Designing a small binder for BH1714

The surface that the binder covers on BH1714, a protein from Halalkalibacterium halodurans, is mostly helical, with acidic and polar side chains set among a few hydrophobic ones. The binder is a miniprotein of 78 residues.

Target sequence: MTVREHFFNMLEKVDQTLSEVEEQFEDGLRVGAYDDVAYHEAQLRLEQLNQELEGIVKSATPEQKEELERAVRQIRQLENRMILKR

Starting binder sequence: MSKEEKIANEFRDFIIMAIKRDYPGPDKEEKIEKAKKITDLEELKEFFKEVVKKLKNPKLYLPIGERYLERLKEVLGQ

Predicted starting complex, target first:
Amino acid sequence: MTVREHFFNMLEKVDQTLSEVEEQFEDGLRVGAYDDVAYHEAQLRLEQLNQELEGIVKSATPEQKEELERAVRQIRQLENRMILKR
Amino acid sequence: MSKEEKIANEFRDFIIMAIKRDYPGPDKEEKIEKAKKITDLEELKEFFKEVVKKLKNPKLYLPIGERYLERLKEVLGQ
């Protein structure tokens, strides 16, 4: 797997993970029922993803670094929203 | 239940889950039982800080715990 393919695959993983977690969280808020185990598992999943992104920043081009930093901010924003809004 | 109590309970549940998943010590079950019994928020905060240092991967759990503490400060008006 090339460095570019790995970068692209990581961004796809971020998009997929954010979509899945956000949908699950918003559904739980809407119906007032969200499993505590699933909630905490989602928190760990987001933080794991954030740390994976931080791990590839060293080898990223300046443009790639901007993309990664934006992704980390999106993950961080969702992490904070999950605690603040629940 | 108050908002503070809800967030504190969620924090406690998170700490228990972190111990179950990642605490390597032989006193793992003892730590879980202690976490269930702590009712004082400052004691819970200090317990988390002590436990997280002993986890196999503390940097995965520390940021989440810090967000809970930040949330509690906001709800308490601090």
């Amino acid at each position: 797997m090339t460095v570019r393919e790995h970068f692209f695959n990581m961004l796809e993983k971020v998009d997929q993970t954010l979509s899945e977690v956000e949908e699950q969280f918003e559904d739980g808020l809407r119906v007032g029922a969200y499993d505590d185990v699933a909630y905490h598992e989602a928190q760990l999943r987001l933080e794991q993803l954030n740390q994976e992104l931080e791990g590839i920043v060293k080898s990223a081009t300046p443009e790639q670094k901007e993309e990664l930093e934006r992704a980390v901010r999106q993950i961080r924003q969702l992490e904070n929203r999950m605690i603040l809004k629940r | 239940m108050s908002k503070e109590e809800k967030i504190a309970n969620e924090f406690r549940d998170f700490i228990i889950m972190a111990i179950k998943r990642d605490y390597p010590g032989p006193d793992k079950e003892e730590k879980i039982e202690k976490a269930k019994k702590i009712t004082d928020l400052e004691e819970l905060k200090e317990f988390f800080k002590e436990v997280v240092k002993k986890l196999k991967n503390p940097k995965l759990y520390l940021p989440i715990g810090e967000r809970y503490l930040e949330r509690l400060k906001e709800v308490l008006g601090q």

All structures and binding effects here are predicted by computation, not measured in a laboratory. Each variant carries one or two swaps in the binder and is compared with the reference, the best design so far. The first reference is the starting design, which has no reliably predicted position on the target.

1. Under K6D/R67H, the interface with the target is predicted to become weaker. The swaps reverse a charge in binder helix 1 and largely remove one in helix 4. Neither design docks convincingly, so contacts cannot explain the result, and the starting design stays.

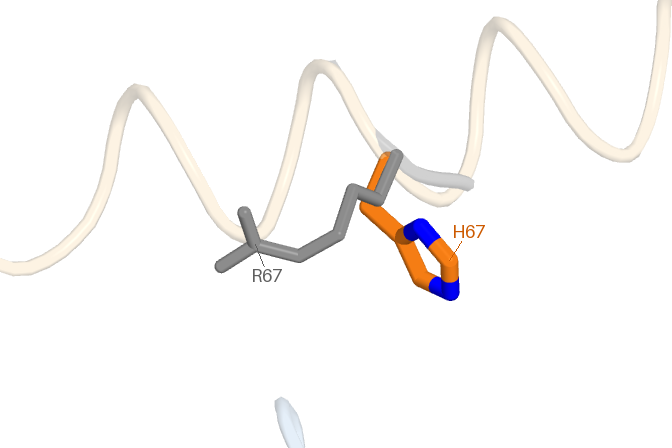
R67H, with the old binder laid onto the new pose, the old side chain gray and the new one orange; target residues, blue in these close-ups, are too distant here to be drawn. Only one of the repeated predictions is pictured each time, with dashes for its possible hydrogen bonds; the text counts only contacts that most of the models share.

2. Binding is evaluated for F14Y/R67K, which hurts it in the prediction. Both swaps are conservative, adding a hydroxyl to a ring in helix 1 and keeping the positive charge in helix 4. The placement is still uncertain, so neither can be blamed. Both are dropped.

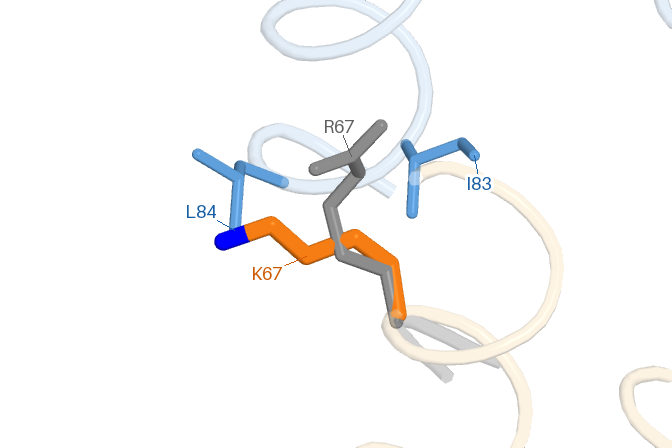
R67K near target Ile83 and Leu84, with the old binder laid onto the new pose.

3. For F14M, the model expects binding to fall. A flexible chain replaces the aromatic ring, but with no dependable pose the cause remains open. The binder keeps Phe14.

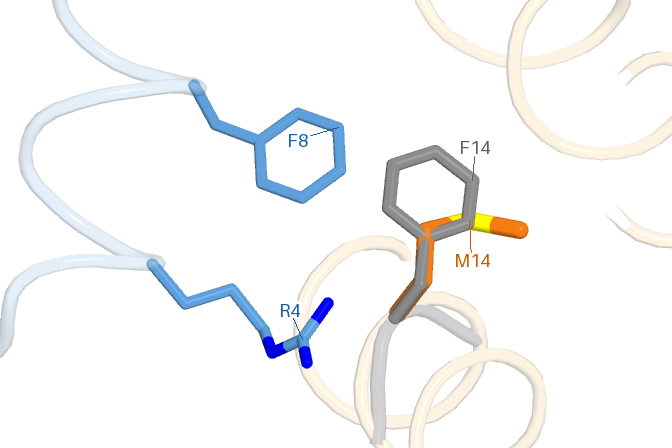
F14M near target Arg4 and Phe8, with the old binder laid onto the new pose.

4. For the L60F variant, the predicted affinity declines. This larger hydrophobic side chain in helix 4 also leaves the binder without a trustworthy placement, and it is not kept.

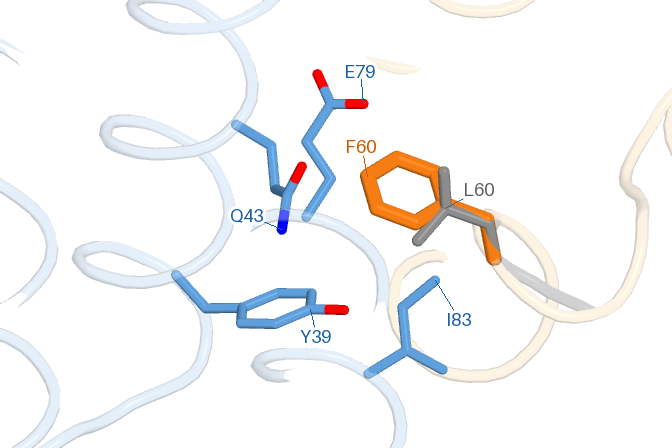
L60F near target Tyr39, Gln43, Glu79 and Ile83, with the old binder laid onto the new pose.

5. Under D13S, the modelled interface becomes much stronger. The binder now adopts a well-defined pose, in which Ser13 of helix 1 hydrogen-bonds to target His40. Target Asp36 is nearby, so a small neutral hydroxyl plausibly fits where the old carboxylate would have been repelled. This variant becomes the reference.

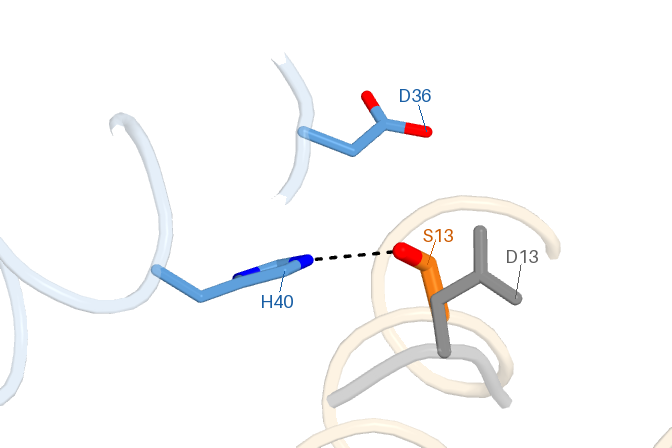
D13S beside target Asp36 and His40.

6. Evaluated next, M17F greatly helps predicted binding. One turn further along helix 1, Met17 lay against target His40 and Leu44. Phe17 retains both and also reaches Val37 and Glu41, suggesting that a broad, rigid ring covers this patch better. Elsewhere, binder Ile7 meets target Ile83, and binder Arg71 contacts and hydrogen-bonds to target Asn80. The swap is carried forward.

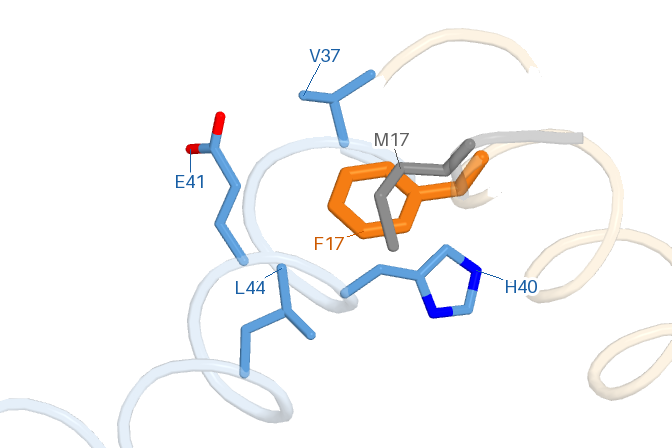
M17F among target Val37, His40, Glu41 and Leu44.

7. For F14V/P63F, the model expects binding to fall. Val14 still touches target His40 but lacks the backbone hydrogen bond that Phe14 made to it. In helix 4, Pro63 rested on target Glu47, whereas Phe63 rests on Gln51. The pose moves: binder Tyr68 gains contacts with target Tyr39 and His40, but Phe17 leaves target Leu44 and Ile7 leaves target Ile83. Those hydrophobic losses may explain the decline, though either swap could be responsible. Neither is kept.

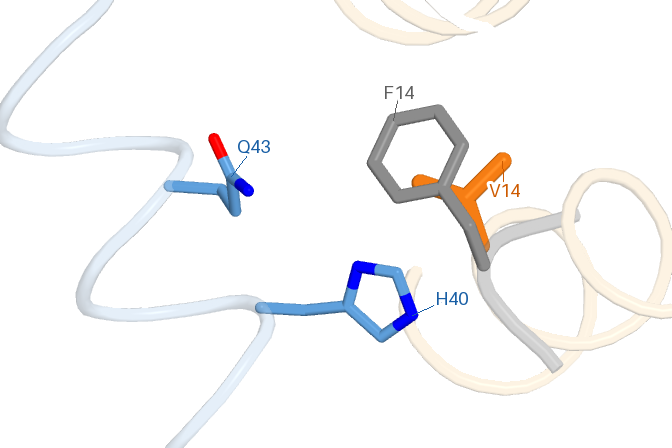
F14V beside target His40 and Gln43.

8. For the I64M variant, the computed affinity declines sharply. Ile64, in helix 4, sits against target Gln43, Leu44 and Glu47, while Met64 exchanges Leu44 for Ile83. Binder Phe14 picks up Leu44 and Arg21 leaves it, forming a salt bridge with target Glu41. The backbone hydrogen bond between binder Lys59 and target Gln51 also disappears. Compact, branched isoleucine seems to seat this helix better than a long flexible chain, and it stays.

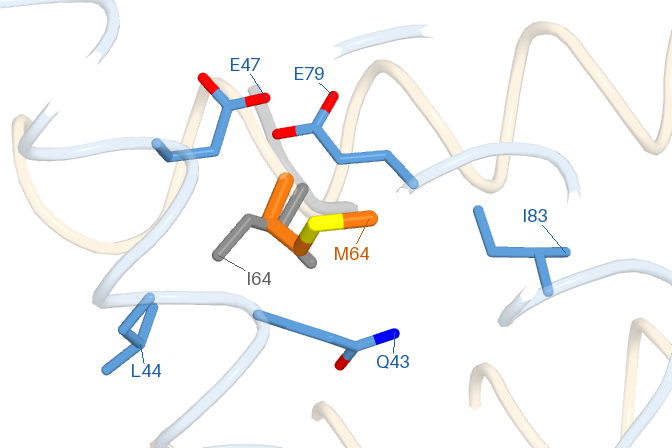
I64M among target Gln43, Leu44, Glu47, Glu79 and Ile83.

9. Under K59V, the predicted interface becomes much weaker. Lys59 of helix 4 has the backbone hydrogen bond with target Gln51, whereas Val59 only grazes Glu47 and Gln51. Binder Ile7 and Arg67 both lose target Ile83. Since the missing bond involves the backbone, the effect may be indirect: valine, a poorer helix former, could alter how the helix lies. Lys59 is retained.

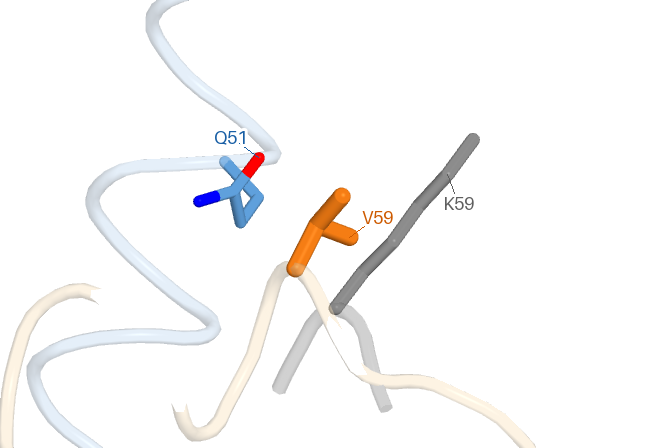
K59V beside target Gln51.

10. R67S/Y68T, when evaluated, badly hurts modelled binding. Arg67 touched target Glu79 and Ile83 and formed a salt bridge with Glu79, despite lying near the positive Arg76. Tyr68 covered target Gln43 and Ile83 and hydrogen-bonded to Gln43. Their small replacements manage only a hydrogen bond from Ser67 to target Glu47 and a faint touch there by Thr68. The binder shifts, and although its Arg71 takes over the salt bridge, Ile7 loses target Ile83. The combined loss of coverage is a likely cause, and the pair is discarded.

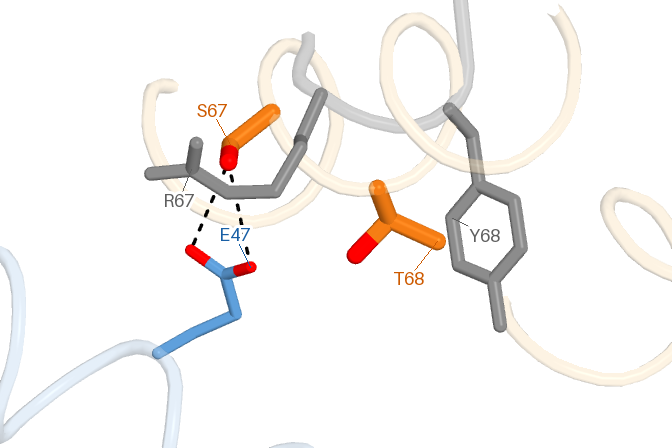
R67S/Y68T near target Glu47, with the old binder laid onto the new pose.

11. For P63G, the model expects binding to hold. Proline's contact with target Glu47 gives way to glycine's marginal approach to Glu47 and Gln51. Binder Arg67 loses its Glu79 salt bridge and Ile83 contact but meets target Arg76, while Arg21 pairs with target Glu41 and Lys59 settles against target Gln51. These changes may cancel, and the reference stands.

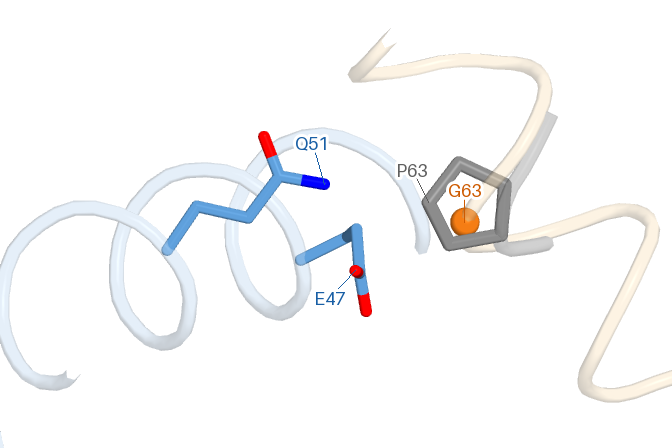
P63G beside target Glu47 and Gln51.

12. For the Y61F variant, the predicted affinity holds steady. Either ring in helix 4 lies against target Leu44, so the hydroxyl appears to add little. The salt bridge from binder Arg21 to target Glu41 appears again without evident benefit. Tyr61 stays.

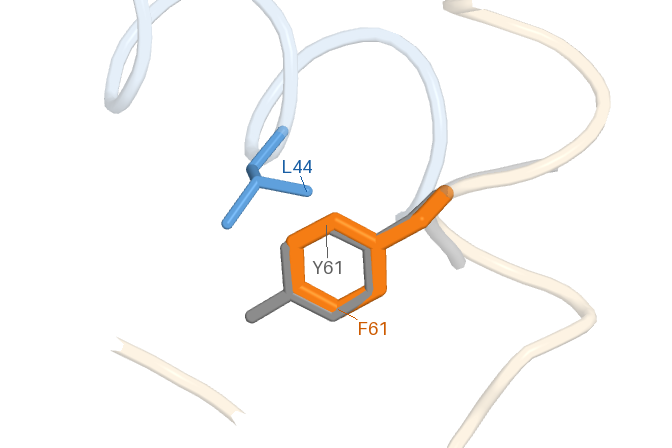
Y61F beside target Leu44.

13. Under E10L, the modelled interface becomes neither stronger nor weaker. Glu10, in helix 1, forms a salt bridge with target Arg86 but lies close to the like-charged Asp36. Leucine gives up both the attraction and the repulsion and rests on target Tyr39, His40 and Arg86, while binder Arg21 again pairs with Glu41. The trade looks even, and the swap is not adopted.

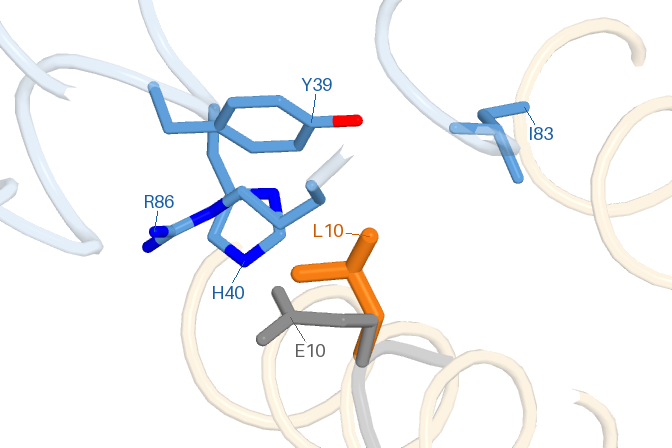
E10L among target Tyr39, His40, Ile83 and Arg86.

14. Binding is evaluated for R71L, which neither helps nor hurts in the prediction. In helix 4, Arg71 lies across target Asn80, Ile83 and Leu84 and hydrogen-bonds to Asn80. Leucine touches the same residues without that bond, suggesting that nonpolar contact is what matters here. The reference is unchanged.

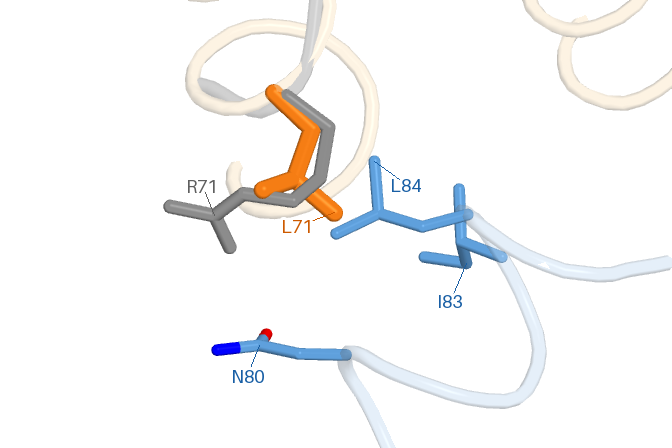
R71L beside target Asn80, Ile83 and Leu84.

15. For F14L/R67P, the model expects binding to fall steeply. Leu14 preserves both the packing and the backbone hydrogen bond with target His40. Pro67 keeps Ile83 but loses Glu79 and its salt bridge. Binder Ile7 also leaves target Ile83, and Glu10 loses its salt bridge with target Arg86. Proline inside a helix breaks the backbone hydrogen-bond pattern, making it the likelier culprit, but it is not tested alone. Both swaps are dropped.

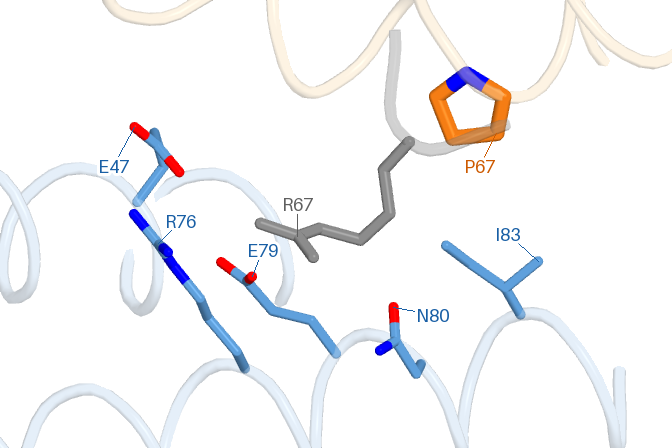
R67P among target Glu47, Arg76, Glu79, Asn80 and Ile83.

16. For the L60I variant, the computed affinity holds steady. Both isomers touch target Leu44, Glu47 and Gln48, so this spot seems tolerant of where the side chain branches. Binder Arg21 once more pairs with target Glu41. Leu60 remains.

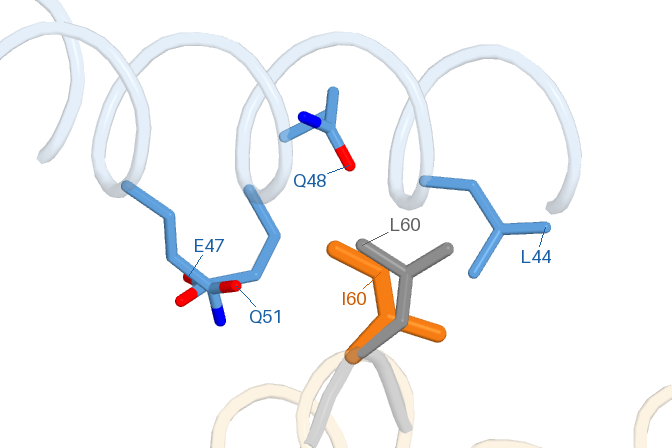
L60I among target Leu44, Glu47, Gln48 and Gln51.

17. Under E10N/R71L, the predicted interface becomes stronger. Asn10 replaces the Arg86 salt bridge with hydrogen bonds to target Tyr39 and Arg86, leans on Tyr39, and brings no negative charge near Asp36. Leu71 covers target Asn80, Ile83 and Leu84, again without arginine's hydrogen bond. Because R71L alone made no difference, Asn10 probably supplies the gain, although the two may cooperate. Unlike leucine at position 10, asparagine removes the repulsion while still offering polar bonds. This variant becomes the reference.

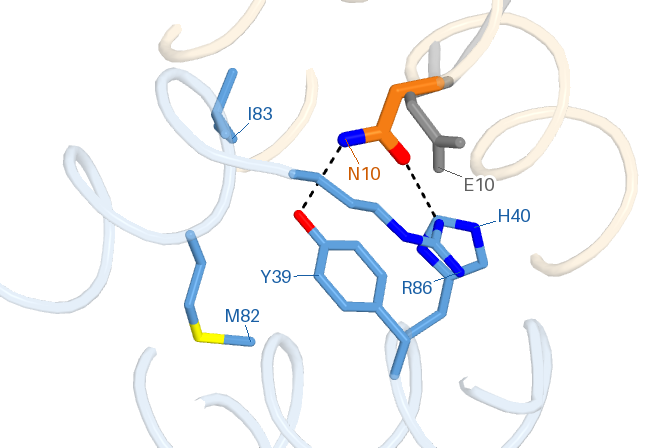
E10N among target Tyr39, His40, Met82, Ile83 and Arg86.

18. Evaluated on the new reference, P63G neither helps nor hurts predicted binding. As before, proline's contact with target Glu47 becomes a mere brush with Glu47 and Gln51, and binder Arg67 loses its Glu79 salt bridge and Ile83 contact. That these losses are tolerated twice suggests they are not essential. Pro63 is kept.

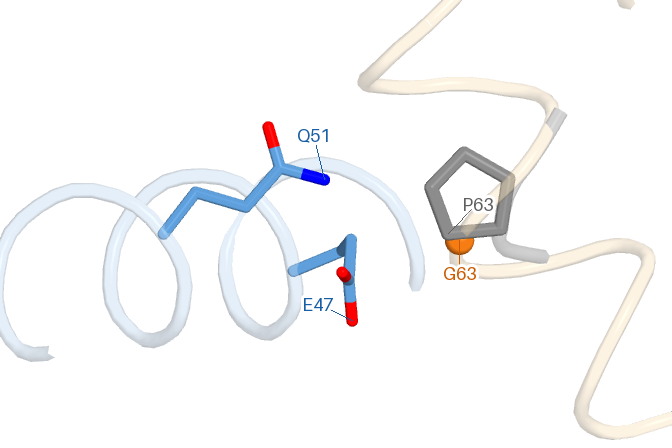
P63G beside target Glu47 and Gln51.

The best design overall is variant 17, which carries E10N/D13S/M17F/R71L. It has a confidently modelled interface and is predicted to bind far better than the starting design.

Final binder sequence: MSKEEKIANNFRSFIIFAIKRDYPGPDKEEKIEKAKKITDLEELKEFFKEVVKKLKNPKLYLPIGERYLELLKEVLGQ

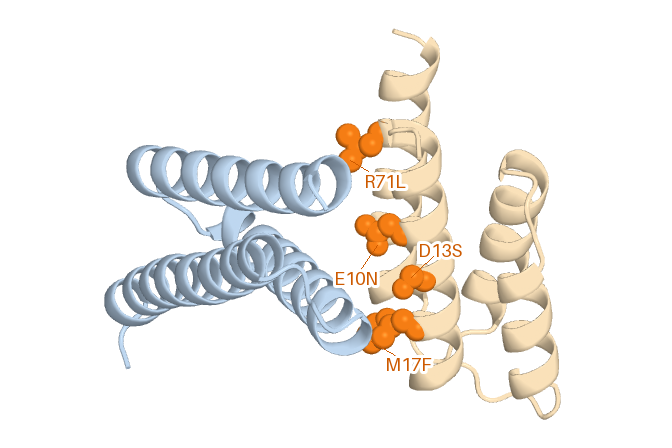
The whole final complex, with the target pale blue, the binder pale orange and the side chains that differ from the start as orange spheres.

The predictions favor a binder that lays helices 1 and 4 across target His40, Leu44 and Ile83. On helix 1, they favor neutral hydrogen-bonding side chains near the acidic Asp36: Ser13 for target His40, and probably Asn10 for target Tyr39 and Arg86. Position 17 does best with an aromatic ring spanning target Val37, His40, Glu41 and Leu44. Binder Phe14 adds contact with His40, and Ile7 with Ile83.

On helix 4, the predictions favor branched Ile64 against target Leu44, and Lys59 with its backbone hydrogen bond to target Gln51. The long Arg67 and aromatic Tyr68 together cover target Gln43, Glu79 and Ile83. Other binder positions allow some choice: leucine or isoleucine at 60, tyrosine or phenylalanine at 61, proline or glycine at 63, and leucine or arginine at 71.

The models argue against aspartate at 13, methionine at 64, valine at 59, shrinking 67 and 68 together, and probably proline at 67. They also give little reason to chase individual salt bridges, since those to target Glu41 and Glu79 come and go while predicted binding holds.